The target is the death effector domain (DED) of human caspase-10: SFREKLLIIDSNLGVQDVENLKFLCIGLVPNKKLEKSSSASDVFEHLLAEDLLSEEDPFFLAELLYIIRQKKLLQHLNC

The starting antibody Fv, with heavy (HC) and light (LC) chains each numbered sequentially: VH: QVELVQSGAEVKKPGESLKISCKGSGYTFTRYWIGWVRQAPGKGLEWMGIILLGEGVTRYSPSFQGQVTISADKSISTAYLQWSSLKASDTAMYYCARAGPLPRFFYFDYWGQGTLVTVSS VL: DIALTQPASVSGSPGQSITISCTGTSSDSGGLDYVSWYQQHPGKAPKLMIYEVSERPSGVSNRFSGSKSGNTASLTISGLQAEDEADYYCSSFILNKQPAVFGGGTKLTVL

Predicted starting complex, target first:
Amino acid sequence: SFREKLLIIDSNLGVQDVENLKFLCIGLVPNKKLEKSSSASDVFEHLLAEDLLSEEDPFFLAELLYIIRQKKLLQHLNC
Amino acid sequence: QVELVQSGAEVKKPGESLKISCKGSGYTFTRYWIGWVRQAPGKGLEWMGIILLGEGVTRYSPSFQGQVTISADKSISTAYLQWSSLKASDTAMYYCARAGPLPRFFYFDYWGQGTLVTVSS
Amino acid sequence: DIALTQPASVSGSPGQSITISCTGTSSDSGGLDYVSWYQQHPGKAPKLMIYEVSERPSGVSNRFSGSKSGNTASLTISGLQAEDEADYYCSSFILNKQPAVFGGGTKLTVL
């Protein structure tokens, strides 16, 4: 399922990757929610809630993964 | 049509406070970081920090953390650079610049005209 | 921390091509994926010439091109013209702690 693919992506991201994702999301996800996020899965849930991510529209997440030099993880997204 | 207009030149004495401004127009200001860049006379460009006007979130260069305050008033699309106590070494041209669109804010595409700050006794 | 090293000056004759280098001091090449280049004429604000290594903004002549190899980014100016005489700065973006840094600048003289 799509949520299982997001968990796989999360499992391949470290602490620094999560900090980079949070920084890139400033201005797009409410900052109070970002400050409470400690994992990539937390960030993904916020992207889903903000309608910035869905199974049909994963391109914003793909762009973020590319920016943080995790292009190999794009294979898990339909883009 | 994107335009950044800075406040006018300032001549100050050491120890005085100062707040200079950068007003943006022609774009959706809440979606862009604004950066401040210093250039001492005859010297190169130094990045000071950035602010996202909609959120008020700031990031400072380590060299300028604690030395200046970057702030914004989003109701008038304006960013500010502020000193509580100026030093002669603060004499420089100060530019504001708009970063690229989120999430790719890795360059400065539009620049203000600069504000010359002269600090001397 | 990343520092960007540029030559202090370069020169060329009208019609020739010149290249300005920008070398990072960190082994983390991720910073060089976001290199931008700025032109500054005396008394004027800087102008963006290249962003994200090789992208040219609208209104910038295709005589200006950017590239990178390893830990060195390059700005190339072909068909050199007198108006290209200016200072040139590279800049790199670092994601989470120090979002930007400028190189020391390169003075281009057109002979």

Every structure and effect on binding described here is computed, not measured in a laboratory.

We begin with HC V57S/F105W. V57 rests on target I26, and F105 on target F23 and L24. Predicted binding deteriorates versus the starting design, our running best. S57 lets go of I26 and W105 keeps only F23, so lost hydrophobic contact is the likely cost.

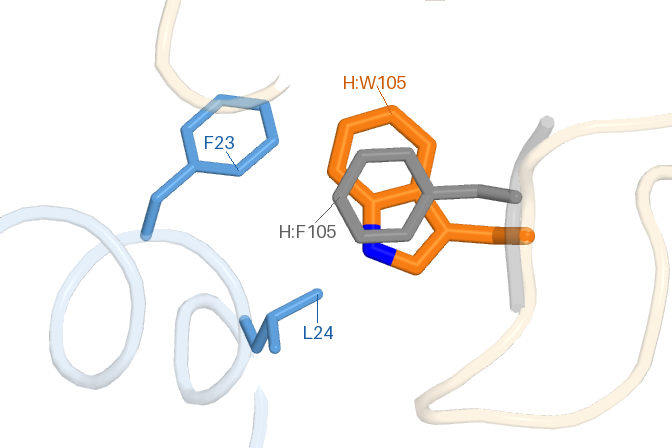
HC F105W beside target F23 and L24, with the old side chain gray, the new one orange and target residues blue. The close-ups each come from a single predicted structure, whose polar contacts are dashed; a bond that most other predictions lack is treated as absent in the text.

Next is HC L102I/P103K. L102 touches target G27 and L28, while P103 nestles against target F60, E63, L64 and I67. The likely effect is that binding gets far weaker. The antibody shifts, with I102 touching L28, and K103 touching L28 and F60. A long, charged lysine probably fits this largely hydrophobic patch poorly.

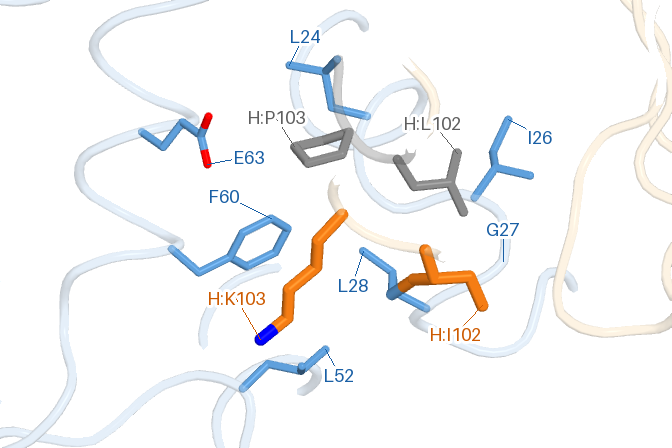
HC L102I/P103K near target G27, L28, F60 and E63.

Now take HC R59F with LC L95E/N96F. R59 lies against target F23, L95 covers target N20, L24, I67 and I68, and N96 skims the target's Q16 to F23 stretch. Here, modeled binding suffers. F59 keeps F23 and F96 takes over much of the leucine's patch, but E95 leaves it, perhaps because burying a charge is costly.

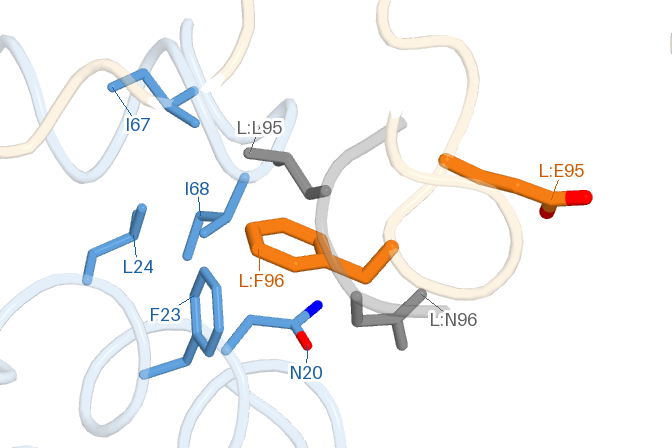
LC L95E/N96F near target N20, F23, L24 and I68, with the old binder overlaid on the new pose.

LC D33E lengthens an acid that forms a salt bridge with target R69. When it is modeled, the complex is about as stable as before, and the running best stands. E33 only grazes target Y66 and R69, suggesting that this bridge is dispensable.

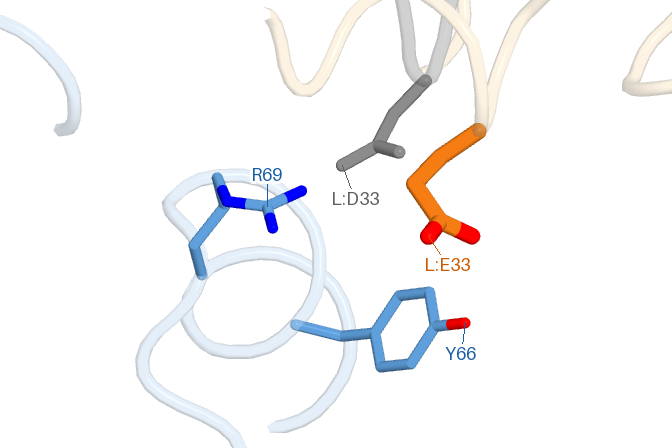
LC D33E beside target Y66 and R69.

Consider HC W33A/L102R with LC N96S. W33 covers target F23 and I26, L102 meets target G27 and L28, and N96 makes only glancing contacts. These mutations make predicted binding weaker. R102 hydrogen-bonds to the target backbone at L24 and I26, and S96 touches target Q16, but A33 holds nothing. The new contacts probably cannot replace a large aromatic ring.

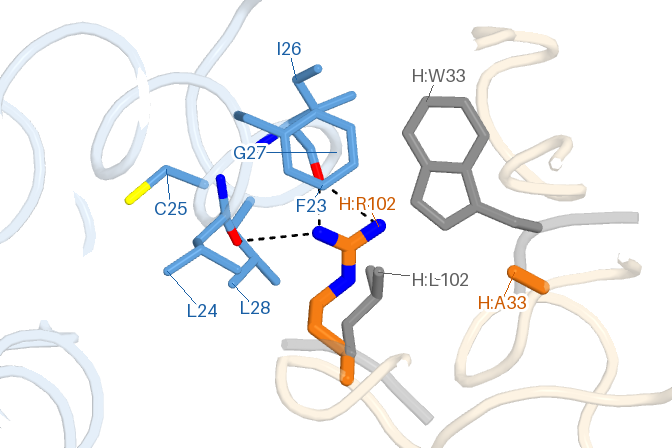
HC W33A/L102R along target F23 through L28.

We turn to HC R31F/L102Y with LC L95D. R31 hydrogen-bonds to the backbone of target G27, L102 touches that same loop, and L95 covers the patch around target L24 and I68. The prediction is reduced binding. The antibody repositions: F31 has no stable partner, Y102 keeps target L28, and D95 leaves the hydrophobic residues. Again, an acid seems ill suited there.

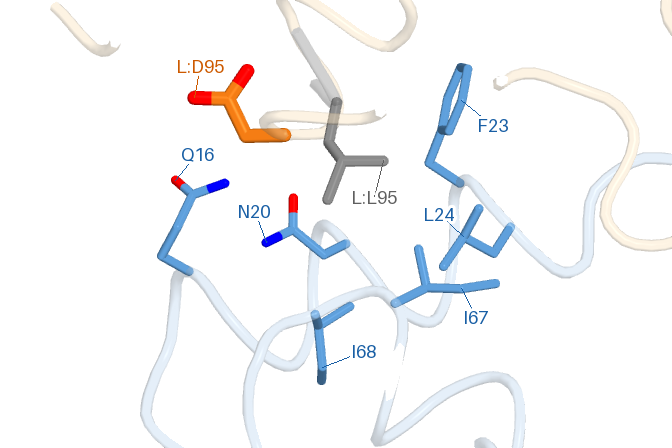
LC L95D near target N20, L24, I67 and I68.

LC Y34V replaces a tyrosine that leans on target I67 and hydrogen-bonds to its backbone. Computed binding deteriorates versus the running best. V34 makes no lasting contact, although LC L32 now meets I67. Valine is probably too short to stand in for the ring.

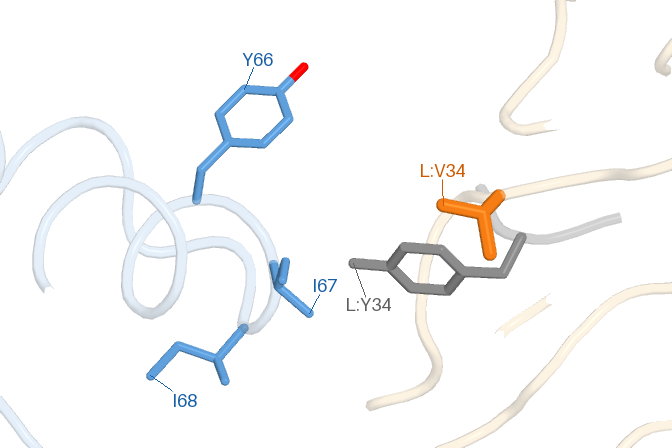
LC Y34V beside target Y66, I67 and I68.

HC L52Q changes a leucine that sits on target I26. The likely effect is that binding gets slightly stronger, and this becomes the running best. Q52 spans I26 and G27, while HC E55 gains a hydrogen bond to the backbone of target N31. Broader coverage of this loop may explain the small gain.

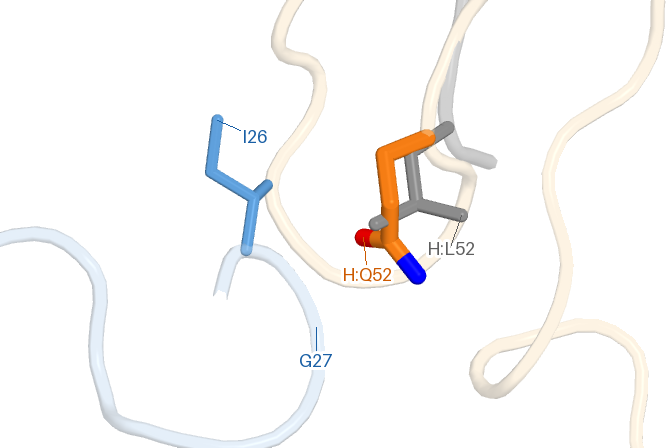
HC L52Q beside target I26 and G27.

On that background comes HC F105N with LC S29D/G30E. F105 covers target F23 and L24, S29 brushes target R69, and G30 hydrogen-bonds to R69 through its backbone. Predicted binding suffers. E30 and LC D28 form salt bridges with R69, but neither D29 nor N105 holds the target. The added charge pairs apparently cannot repay the lost hydrophobic contact.

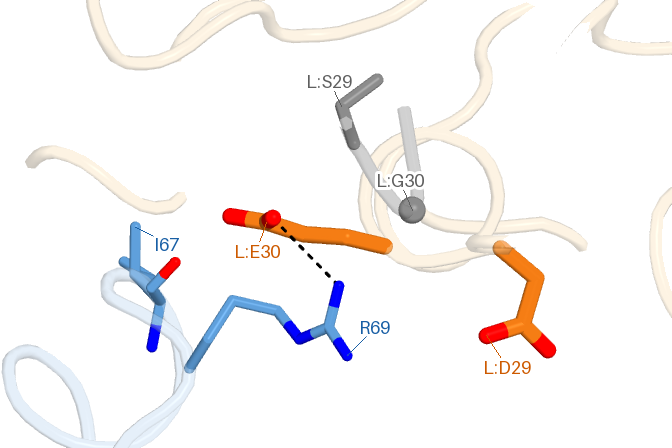
LC S29D/G30E near target I67 and R69.

LC D33Q neutralizes an aspartate that has no consistent partner in the running best. When it is modeled, the complex is destabilized. Yet Q33 hydrogen-bonds to target R69 and to the backbone of Y66 and I67. Losses elsewhere may outweigh this, since HC Q52 leaves target G27 and HC E55 loses its bond to target N31.

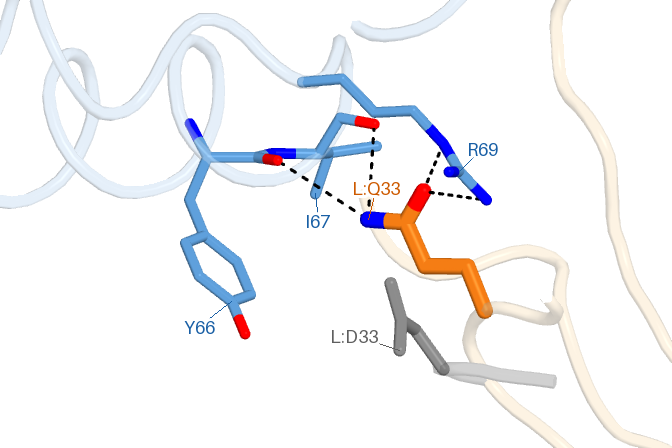
LC D33Q beside target Y66, I67 and R69.

Next we have HC Q52F with LC G31V/Y34F. Q52 lies on target I26 and G27, G31 grazes target R69, and Y34 now only skims target Y66 and I67. The combination makes predicted binding stronger and becomes the running best. F52 keeps both loop contacts, F34 settles on I67, and V31 has no regular partner. The two rings may offer better hydrophobic contact, though this variant cannot divide the credit.

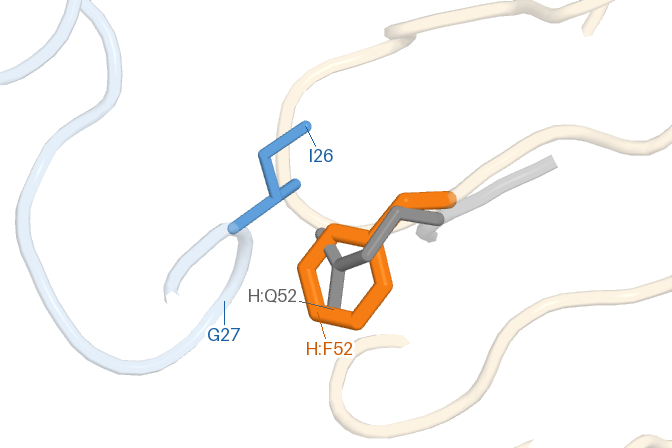
HC Q52F beside target I26 and G27.

Look now at HC W33I/V57T/R104I. W33 covers target F23 and I26, V57 touches target I26 and N31, and R104 forms a salt bridge with target E63. The prediction is greatly reduced binding. T57 adds a hydrogen bond to N31, but I33 disengages, and I104 touches E63 without pairing its charge. Losing the ring, the bridge or both is the probable cause.

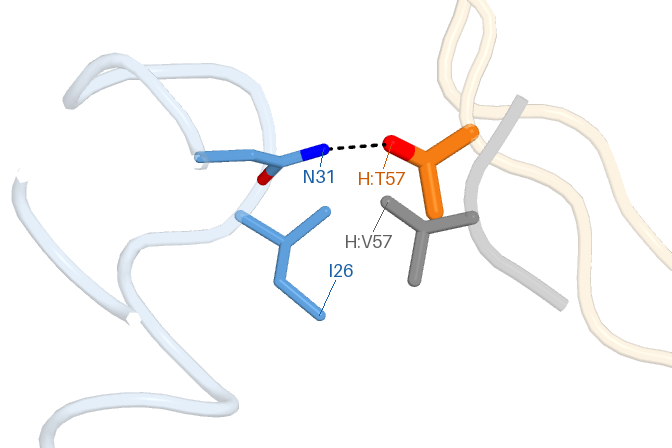
HC V57T beside target I26 and N31.

HC F52H alters only the ring lying over target I26 and G27. Modeled binding deteriorates versus the running best. H52 keeps G27 but loses I26, and HC E55 releases target N31. A ring alone is evidently insufficient, and covering both loop residues seems to matter.

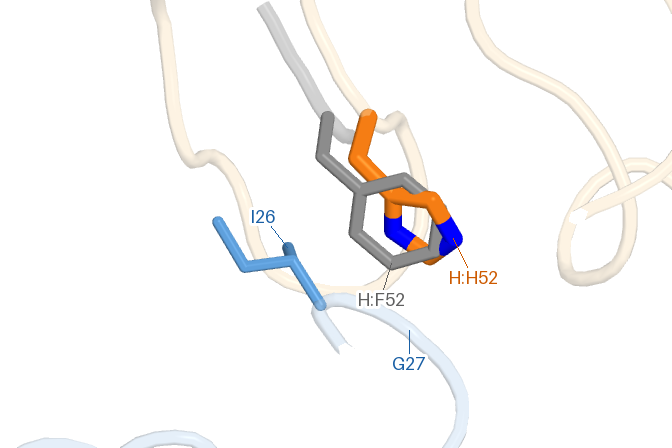
HC F52H beside target I26 and G27.

Then comes HC V57T/P103G with LC L95H. V57 meets target I26 and N31; P103 meets target F60, E63 and L64; and L95 meets target N20, F23, L24 and I68. The likely effect is that binding gets much weaker. All three replacements merely brush the surface, which suggests that smaller or more polar residues leave these patches poorly filled.

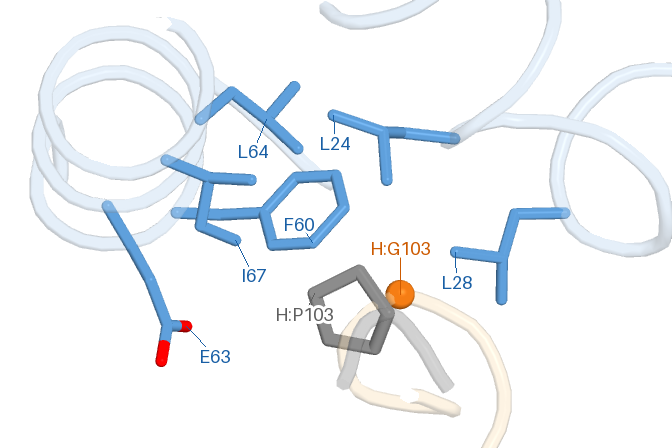
HC P103G near target F60, E63, L64 and I67.

In HC R31K/F52L/E55Y, R31 and E55 start out hydrogen-bonded to the target backbone, at G27 and N31 respectively, while F52 covers target I26 and G27. Predicted binding suffers badly. K31 disengages, L52 reaches only I26, and Y55 bonds to the backbone of G27 instead of N31. HC W33 also loses target F23, so the disturbance may spread beyond this loop.

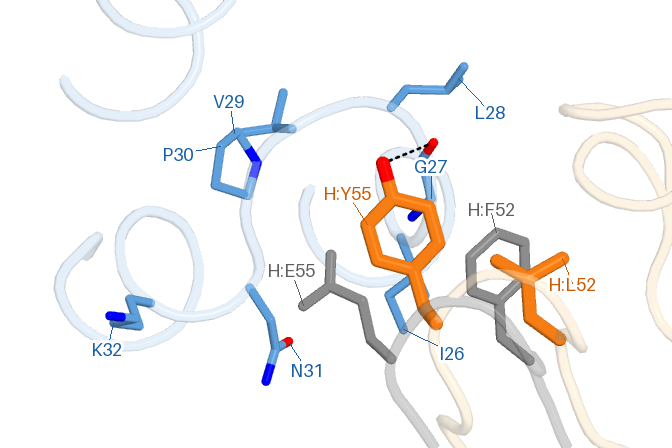
HC F52L/E55Y along target I26 through K32.

HC R31N/F105I changes the arginine bonded to target G27 and the ring on target F23 and L24. When it is modeled, the complex is essentially unaffected, so the running best stays. The new asparagine finds no lasting partner, and I105 keeps only F23. The contacts do not explain why these losses cost so little.

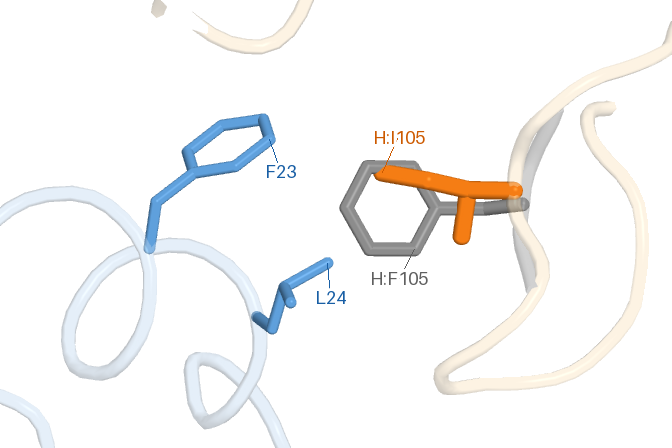
HC F105I beside target F23 and L24.

Now take HC L102P with LC D33Q. L102 touches target G27 and L28, and D33 only grazes target R69. The pair makes predicted binding stronger and becomes the running best. P102 keeps L28, its neighbor HC P103 gains target L24, and Q33 lies against R69 while hydrogen-bonding to the target backbone at Y66 and I67. Proline may stiffen the binder's loop in a useful shape. But D33Q alone fares worse on an earlier background, so its effect may depend on context, and neither mutation can claim the gain.

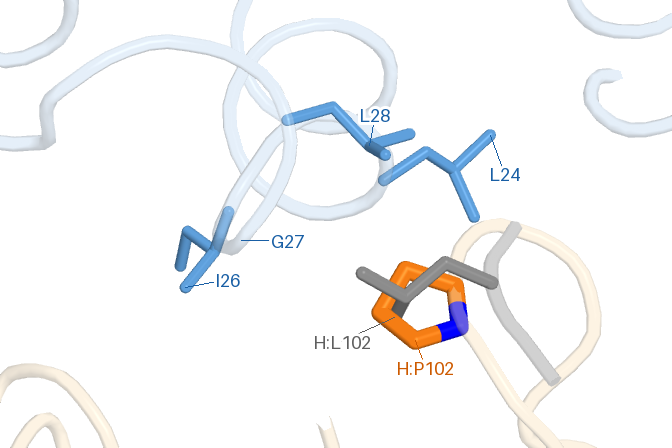
HC L102P near target L24, I26, G27 and L28.

That variant is the best overall: VH: QVELVQSGAEVKKPGESLKISCKGSGYTFTRYWIGWVRQAPGKGLEWMGIIFLGEGVTRYSPSFQGQVTISADKSISTAYLQWSSLKASDTAMYYCARAGPPPRFFYFDYWGQGTLVTVSS VL: DIALTQPASVSGSPGQSITISCTGTSSDSGVLQFVSWYQQHPGKAPKLMIYEVSERPSGVSNRFSGSKSGNTASLTISGLQAEDEADYYCSSFILNKQPAVFGGGTKLTVL

It carries HC L52F/L102P and LC G31V/D33Q/Y34F. Its predicted binding is far better than that of the starting design, and its interface is modeled with confidence.

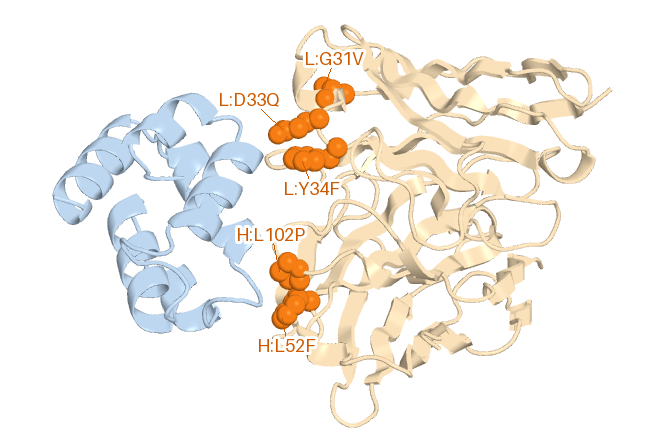
The whole final complex, with the target pale blue, the binder pale orange and side chains that differ from the start as orange spheres.

So what does this target want? The predictions favor hydrophobic cover over target F23, L24, I26 and I67, supplied by aromatic HC W33, F105 and F106, together with LC F34, F93 and L95. They favor phenylalanine at HC 52, spanning target I26 and G27, and a compact proline at HC 103 against target F60 and L64, preceded in the best design by another proline. Around that core, the favored design pairs HC R104 with target E63, HC E55 with the backbone of target N31, and LC D28, S29 and Q33 with the region around target R69.

Single mutations argue against histidine at HC 52 and valine at LC 34. Less directly, the combined variants disfavor shrinking HC W33, replacing HC P103, or putting charged or polar residues at LC 95. At HC 105, isoleucine appears tolerated, whereas tryptophan and asparagine occur only in poorer variants. Above all, the predictions discourage giving up hydrophobic contact in exchange for extra hydrogen bonds or salt bridges.